# Mutations in a minibinder against a Methanothrix STAS domain protein

The target is a STAS domain protein from an unclassified Methanothrix, and the sequence used may be just one domain of it. Its binding site is largely helical.

Target sequence: MDIRESILGDVTVISISGRIDLTSVGELEARLNKAIDVSSMIVIDLEETAYISSSGLRVLLAGLKRLGRQNGHMRLAAPQLMVRNVLEISGLCNLFSIQRNLKEALDSLQAVGKIS

Starting minibinder, 67 residues: NPNAPAPATPEEQKKMEEILAMVKDLDPDVYKVFSQAYEKMKKGEFTKKQIKEGITFHRNMAIDEAQ

Predicted starting complex, target first:
């Protein structure tokens, strides 16, 4: 698993390559928590994410709830087939704001920033 | 046809109801969305393969939540 972080205006983009499983979920949790410490607008870019475990989704959900308490926002961008299937069959697609690609995720957050 | 949508069997429903009972007191948001997925399973909106995978995923997430 590889995690890359980019800052685009007020938005922090966390890009995850490979597999989010029991061996890598701790790094994801640490990096996500640090990003939320300093940013209220987070995009999780899943374009190169091949697999996510239940513990990985638990970490993302905890981040979403933390951002919600701070009036922040999270977007999941570009989930591929396996990750999309897990989100659908788990029902978690009804909690996350999921965008088809990174550009649409960023656009949706810039719209929120203009209104607030 | 395992790739065709089909309603969850009584055995599959019992497994999901046990999982929902585990989650209900732990996380109301997870309980709500798991319940929405369960309603789709009962209505036959998922394939048999999706139901099997979904039950496994819900059970594993409920176990993680309890820890």
């Amino acid at each position: 698993m590889d995690i890359r972080e980019s800052i685009l205006g007020d938005v922090t983009v966390i890009s995850i390559s490979g597999r989010i499983d029991l061996t890598s979920v701790g790094e994801l949790e640490a990096r996500l928590n640090k990003a939320i410490d300093v940013s209220s607008m987070i995009v999780i870019d899943l374009e190169e994410t091949a697999y996510i475990s239940s513990s990985g989704l638990r970490v993302l959900l905890a981040g979403l709830k933390r951002l919600g308490r701070q009036n922040g926002h999270m977007r999941l961008a570009a989930p591929q087939l396996m990750v999309r299937n897990v989100l659908e069959i788990s029902g978690l697609c009804n909690l996350f704001s999921i965008q088809r690609n990174l550009k649409e995720a960023l656009d949706s957050l810039q719209a929120v920033g203009k209104i607030s | 046809n395992p790739n065709a949508p089909a309603p969850a069997t009584p055995e599959e429903q019992k497994k999901m109801e046990e999982i929902l009972a585990m989650v209900k007191d732990l996380d109301p948001d997870v309980y709500k969305v798991f319940s929405q997925a369960y309603e789709k399973m009962k209505k036959g909106e998922f394939t048999k393969k999706q139901i099997k995978e979904g039950i496994t995923f819900h059970r594993n997430m409920a176990i993680d939540e309890a820890q």

One side of the site includes target Ser54, Leu57, Arg58, Leu61 and Lys65, while the other runs from Asn85 to Leu95. The binder meets them with its second and third helices and nearby loops. All structures and binding effects described here are computed, not measured. Each mutant is compared with the parent sequence, meaning the best design at that point.

## Q50F

With Q50F, predicted binding deteriorates sharply versus the parent sequence. Binder Gln50, in helix 3, hydrogen-bonds to target Asn85 and rests against target Ile89. The mutant has no reliable modelled pose, so any explanation is an inference, but a phenyl ring is bulkier and cannot supply that hydrogen bond. Gln50 stays.

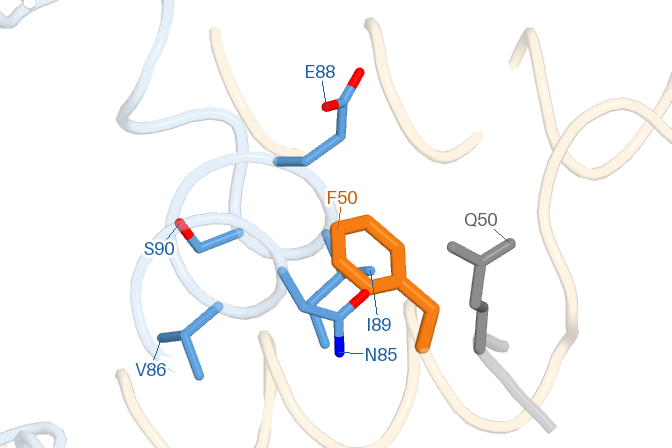
Q50F laid onto the parent pose near target Asn85, Glu88 and Ile89, with the old side chain gray, the new one orange and target residues blue. These views use one predicted model apiece and draw its polar contacts as dashes; the text goes by what most predictions agree on, which may be fewer bonds.

## Q50M

Once Q50M is made, the binder is expected to grip the target far more loosely than the parent sequence does. Again the complex cannot be modelled with confidence. Methionine is flexible and close to glutamine in size, which suggests that losing the amide facing target Asn85 matters more than bulk. The mutation is dropped.

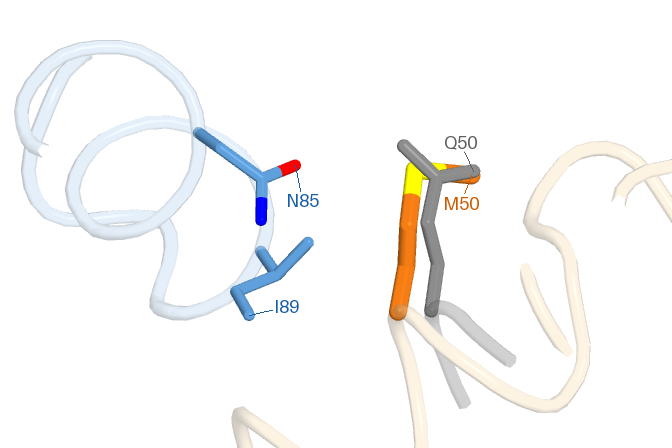
Q50M overlaid on the parent pose, beside target Asn85 and Ile89.

## H58D

H58D appears highly detrimental to predicted binding. Binder His58, in helix 3, lies against target Ser90, and no dependable pose emerges with aspartate. Trading the ring for a short, charged group may remove packing and put a carboxylate where water reaches it poorly. His58 is retained.

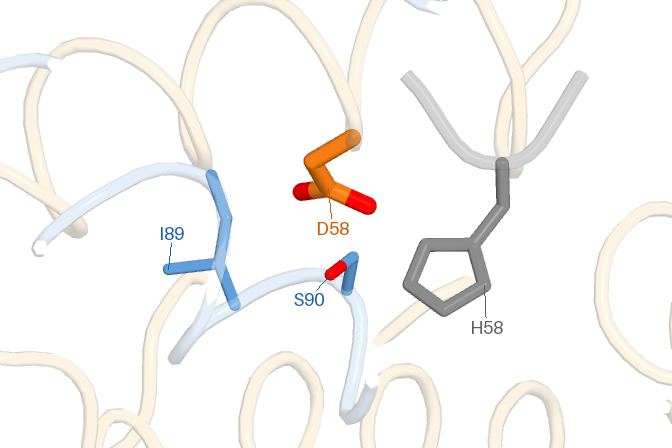
H58D placed on the parent pose, with target Ile89 and Ser90.

## V33A

With V33A, computed binding improves over the parent sequence. Binder Val33, in helix 2, contacts target Gly91 and Leu95; alanine keeps these and adds Leu92. Elsewhere, binder Asp29 meets target Leu95 and binder Lys40 forms a salt bridge with target Glu88, though binder Met61 loses target Ser54. The smaller side chain probably lets helix 2 settle closer. V33A is carried forward.

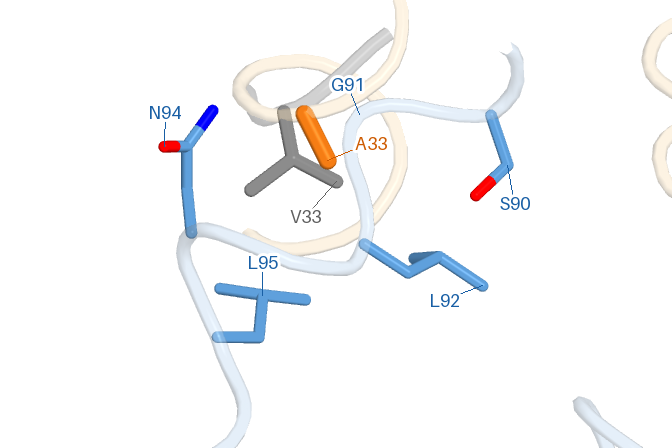
V33A among target Gly91, Leu92, Asn94 and Leu95.

## M61D

After M61D, the binder is predicted to hold the target much more loosely than the parent sequence does. Binder Met61, in helix 3, packs against target Arg58 and Leu92, whereas the mutant's placement is uncertain. Aspartate might seem a natural partner for arginine, but the neighbouring leucine and the arginine's own aliphatic stem likely call for a nonpolar group. The mutation is set aside.

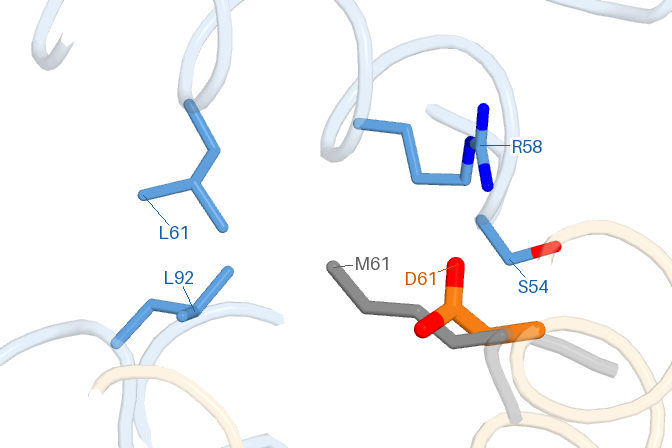
M61D with target Ser54, Arg58, Leu61 and Leu92.

## M61Q

M61Q appears detrimental to modelled binding. Glutamine contacts target Leu61 in place of Arg58 and Leu92, which binder Phe57 picks up. Binder Asp29 loses target Leu95, binder Ala33 loses target Leu92, and binder Gln50 no longer hydrogen-bonds to target Asn85. Even an uncharged polar group seems to unsettle the fit here, and the parent sequence stands.

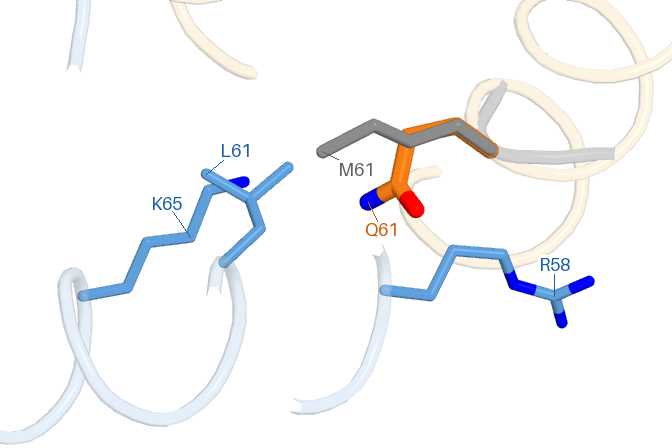
M61Q near target Arg58, Leu61 and Lys65, with the parent binder laid onto the mutant's pose.

## M41Q

With M41Q, predicted binding falls far below that of the parent sequence. At this helix 2 position, methionine and glutamine both only graze target Ile89, so direct contacts do not explain the drop. Binder Gln36 loses its packing against target Asn94, and the bridge from binder Lys40 to target Glu88 disappears. Met41 may support the helix from within the binder, and it is kept.

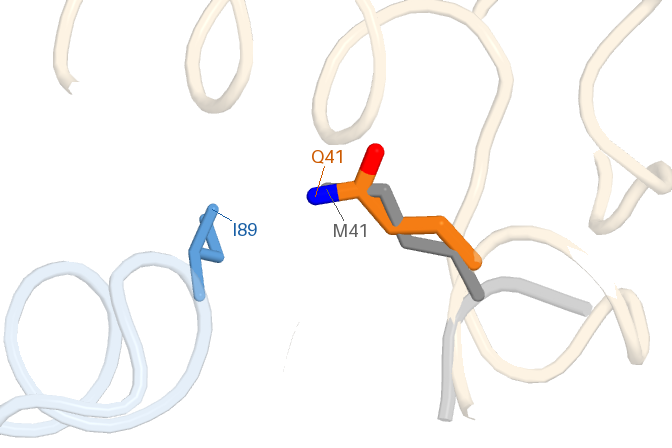
M41Q beside target Ile89.

## M61F

Once M61F is made, the binder is expected to grip the target more tightly than the parent sequence does. Phenylalanine preserves methionine's contacts with target Arg58 and Leu92 and also reaches Ser54. Binder Phe34 and Phe57 now meet target Leu92, and binder Asp29 gains a salt bridge to target Lys65, while binder Ala33 loses target Gly91. The ring plausibly completes an aromatic cluster around target Leu92. M61F joins V33A in the parent sequence.

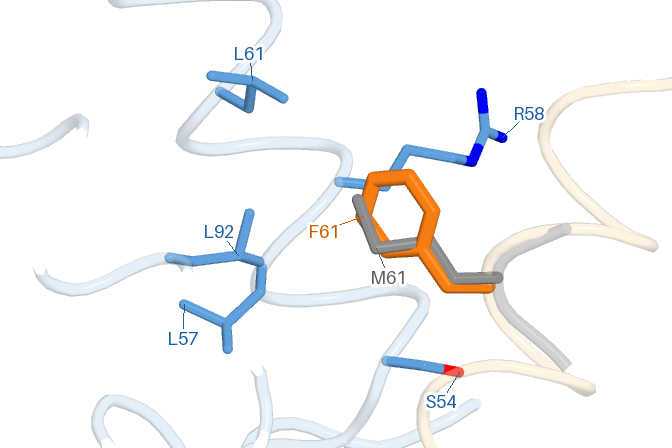
M61F among target Ser54, Leu57, Arg58, Leu61 and Leu92.

## F34L

F34L appears very harmful to computed binding. Binder Phe34, in helix 2, sits against target Leu92, but leucine only brushes that residue and Ser90. A new hydrogen bond from binder His58 to the backbone of target Ile89 does not compensate. Leucine is hydrophobic too, yet apparently lacks the ring's reach. Phe34 remains.

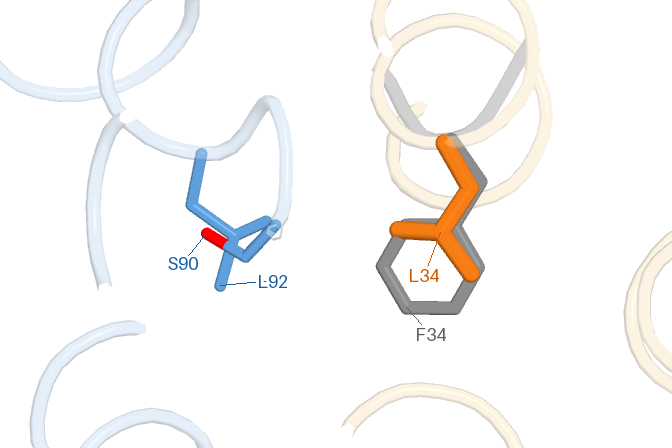
F34L next to target Ser90 and Leu92.

## D27T

With D27T, predicted binding holds steady versus the parent sequence. Binder Asp27, in a loop, forms a salt bridge with target Lys65, which threonine scarcely reaches. The bridge may be worth little, or its loss may be offset by a new hydrogen bond from binder Glu53 to target Asn85. The mutation is not adopted.

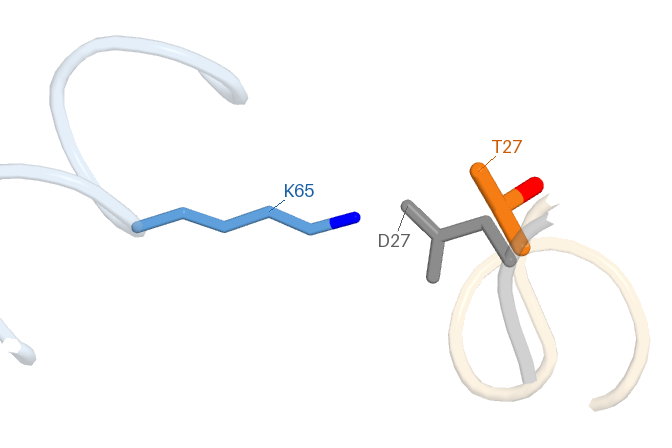
D27T beside target Lys65.

## F61L

After F61L, the modelled grip on the target is far looser than that of the parent sequence. Leucine still contacts target Ser54 and Arg58 but loses Leu92, as does binder Phe34. Binder Phe57 loses target Ser90, and target Lys65 pairs with binder Glu65 instead of Asp29. Methionine and phenylalanine both reach target Leu92, suggesting that this position needs reach as well as hydrophobicity. Phe61 stays.

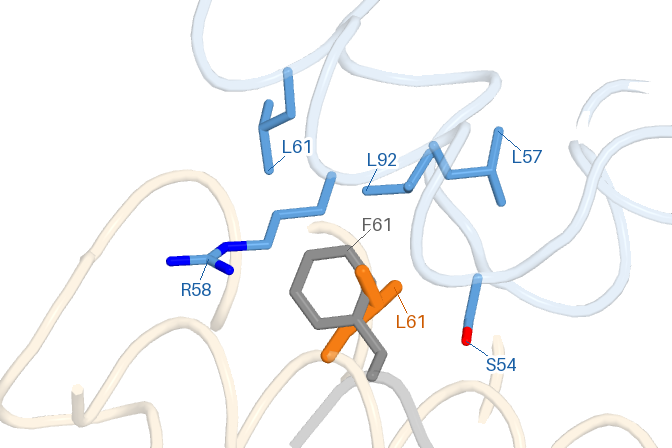
F61L with target Ser54, Arg58 and Leu92.

## Q50E

Q50E appears strongly detrimental to predicted binding. Binder Gln50 engages target Asn85 and Ile89, but the glutamate mutant yields no trustworthy pose. Glutamate keeps the shape while losing the hydrogen-bond donor and adding a charge. Taken with Q50F and Q50M, this points to a need for the neutral amide, which is retained.

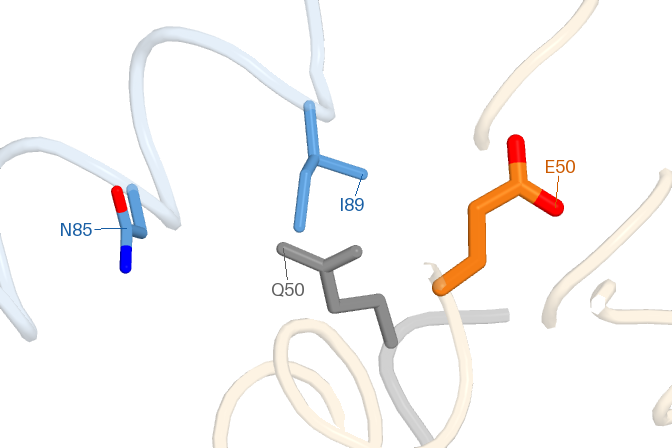
Q50E superposed on the parent pose, with target Asn85 and Ile89.

## G54L

With G54L, computed binding deteriorates versus the parent sequence. Binder Gly54, in helix 3, hardly contacts target Ile89. Leucine packs against target Ile89 and Ser90, and binder Ala33 regains target Gly91. However, binder Lys40 and Phe46 both lose target Glu88, and binder Gln36 loses its hydrogen bond to target Asn94. The large side chain may wedge neighbouring surfaces apart, and it is not kept.

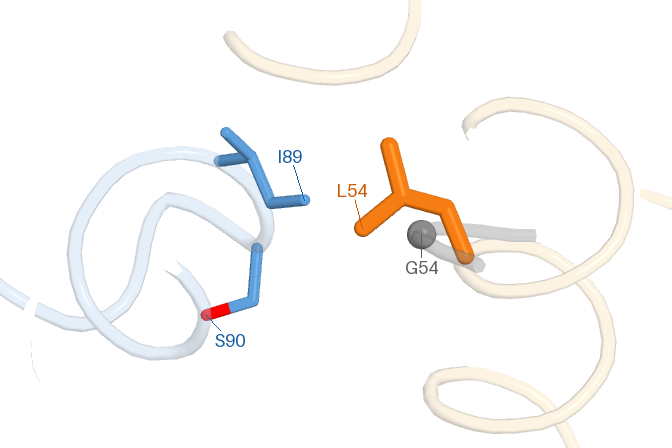
G54L beside target Ile89 and Ser90.

## E65Q

Once E65Q is made, the binder is predicted to grip about as tightly as the parent sequence does. Binder Glu65, in helix 3, forms a salt bridge with target Arg58. Glutamine makes only glancing contact there, while binder Phe61 gains target Leu57. The charge pair seems dispensable, perhaps because water competes for it. The parent sequence is unchanged.

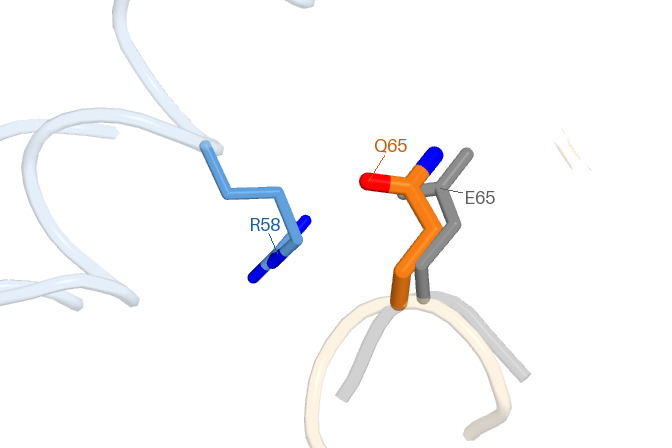
E65Q next to target Arg58.

## G54A

G54A appears beneficial to predicted binding. Alanine packs against target Ile89, which glycine only skims, and binder Glu53 gains a hydrogen bond to target Asn85. None of the losses seen with leucine occur. A methyl group probably fills the gap without crowding it, and alanine also favors a helix more than glycine does. G54A is carried forward.

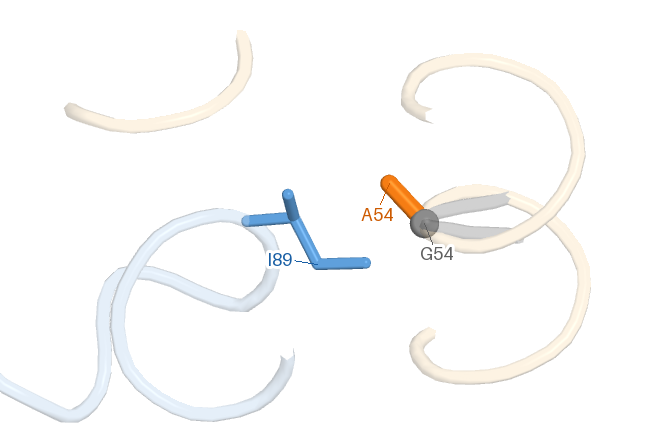
G54A beside target Ile89.

## Q36L

With Q36L, modelled binding stays about level with the parent sequence. Binder Gln36, in helix 2, hydrogen-bonds to target Asn94, and leucine leans on the same residue instead. Either kind of contact seems adequate here. Gln36 is kept.

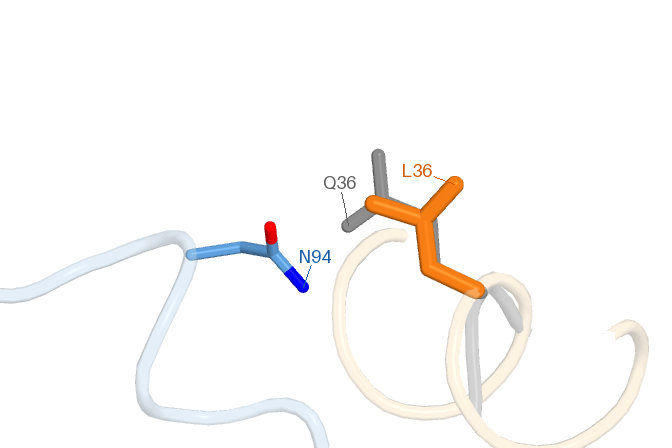
Q36L next to target Asn94.

## V33A, G54A and M61F together

The best design combines V33A, G54A and M61F. Its predicted binding is far better than that of the starting design, and its interface is modelled with confidence.

Final sequence: NPNAPAPATPEEQKKMEEILAMVKDLDPDVYKAFSQAYEKMKKGEFTKKQIKEAITFHRNFAIDEAQ

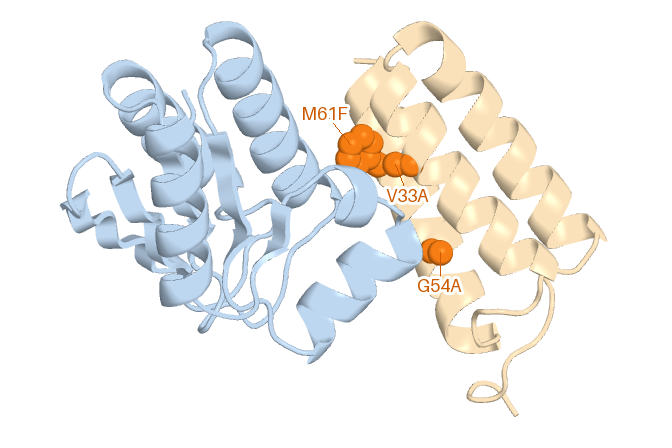
The whole final complex, with the target pale blue, the binder pale orange and the V33A, G54A and M61F side chains as orange spheres.

## What this target wants from a binder

The predictions favor an aromatic cluster of binder Phe34, Phe57 and Phe61 around target Leu92, although the role of Phe57 rests on its contacts alone. They also favor alanine where the helices approach the target closely: binder position 33 against target Leu92 and Leu95, and binder position 54 against target Ile89.

Around this core, they favor keeping binder Gln50 for target Asn85, binder His58 for target Ser90, and binder Met41, possibly as internal support. Binder positions 27, 36 and 65 look more forgiving, each tolerating the one substitution tried.

The binder changes predicted to weaken binding, and so to avoid, are acidic residues at 50, 58 or 61, phenylalanine or methionine at 50, glutamine at 41 or 61, and leucine at 34, 54 or 61.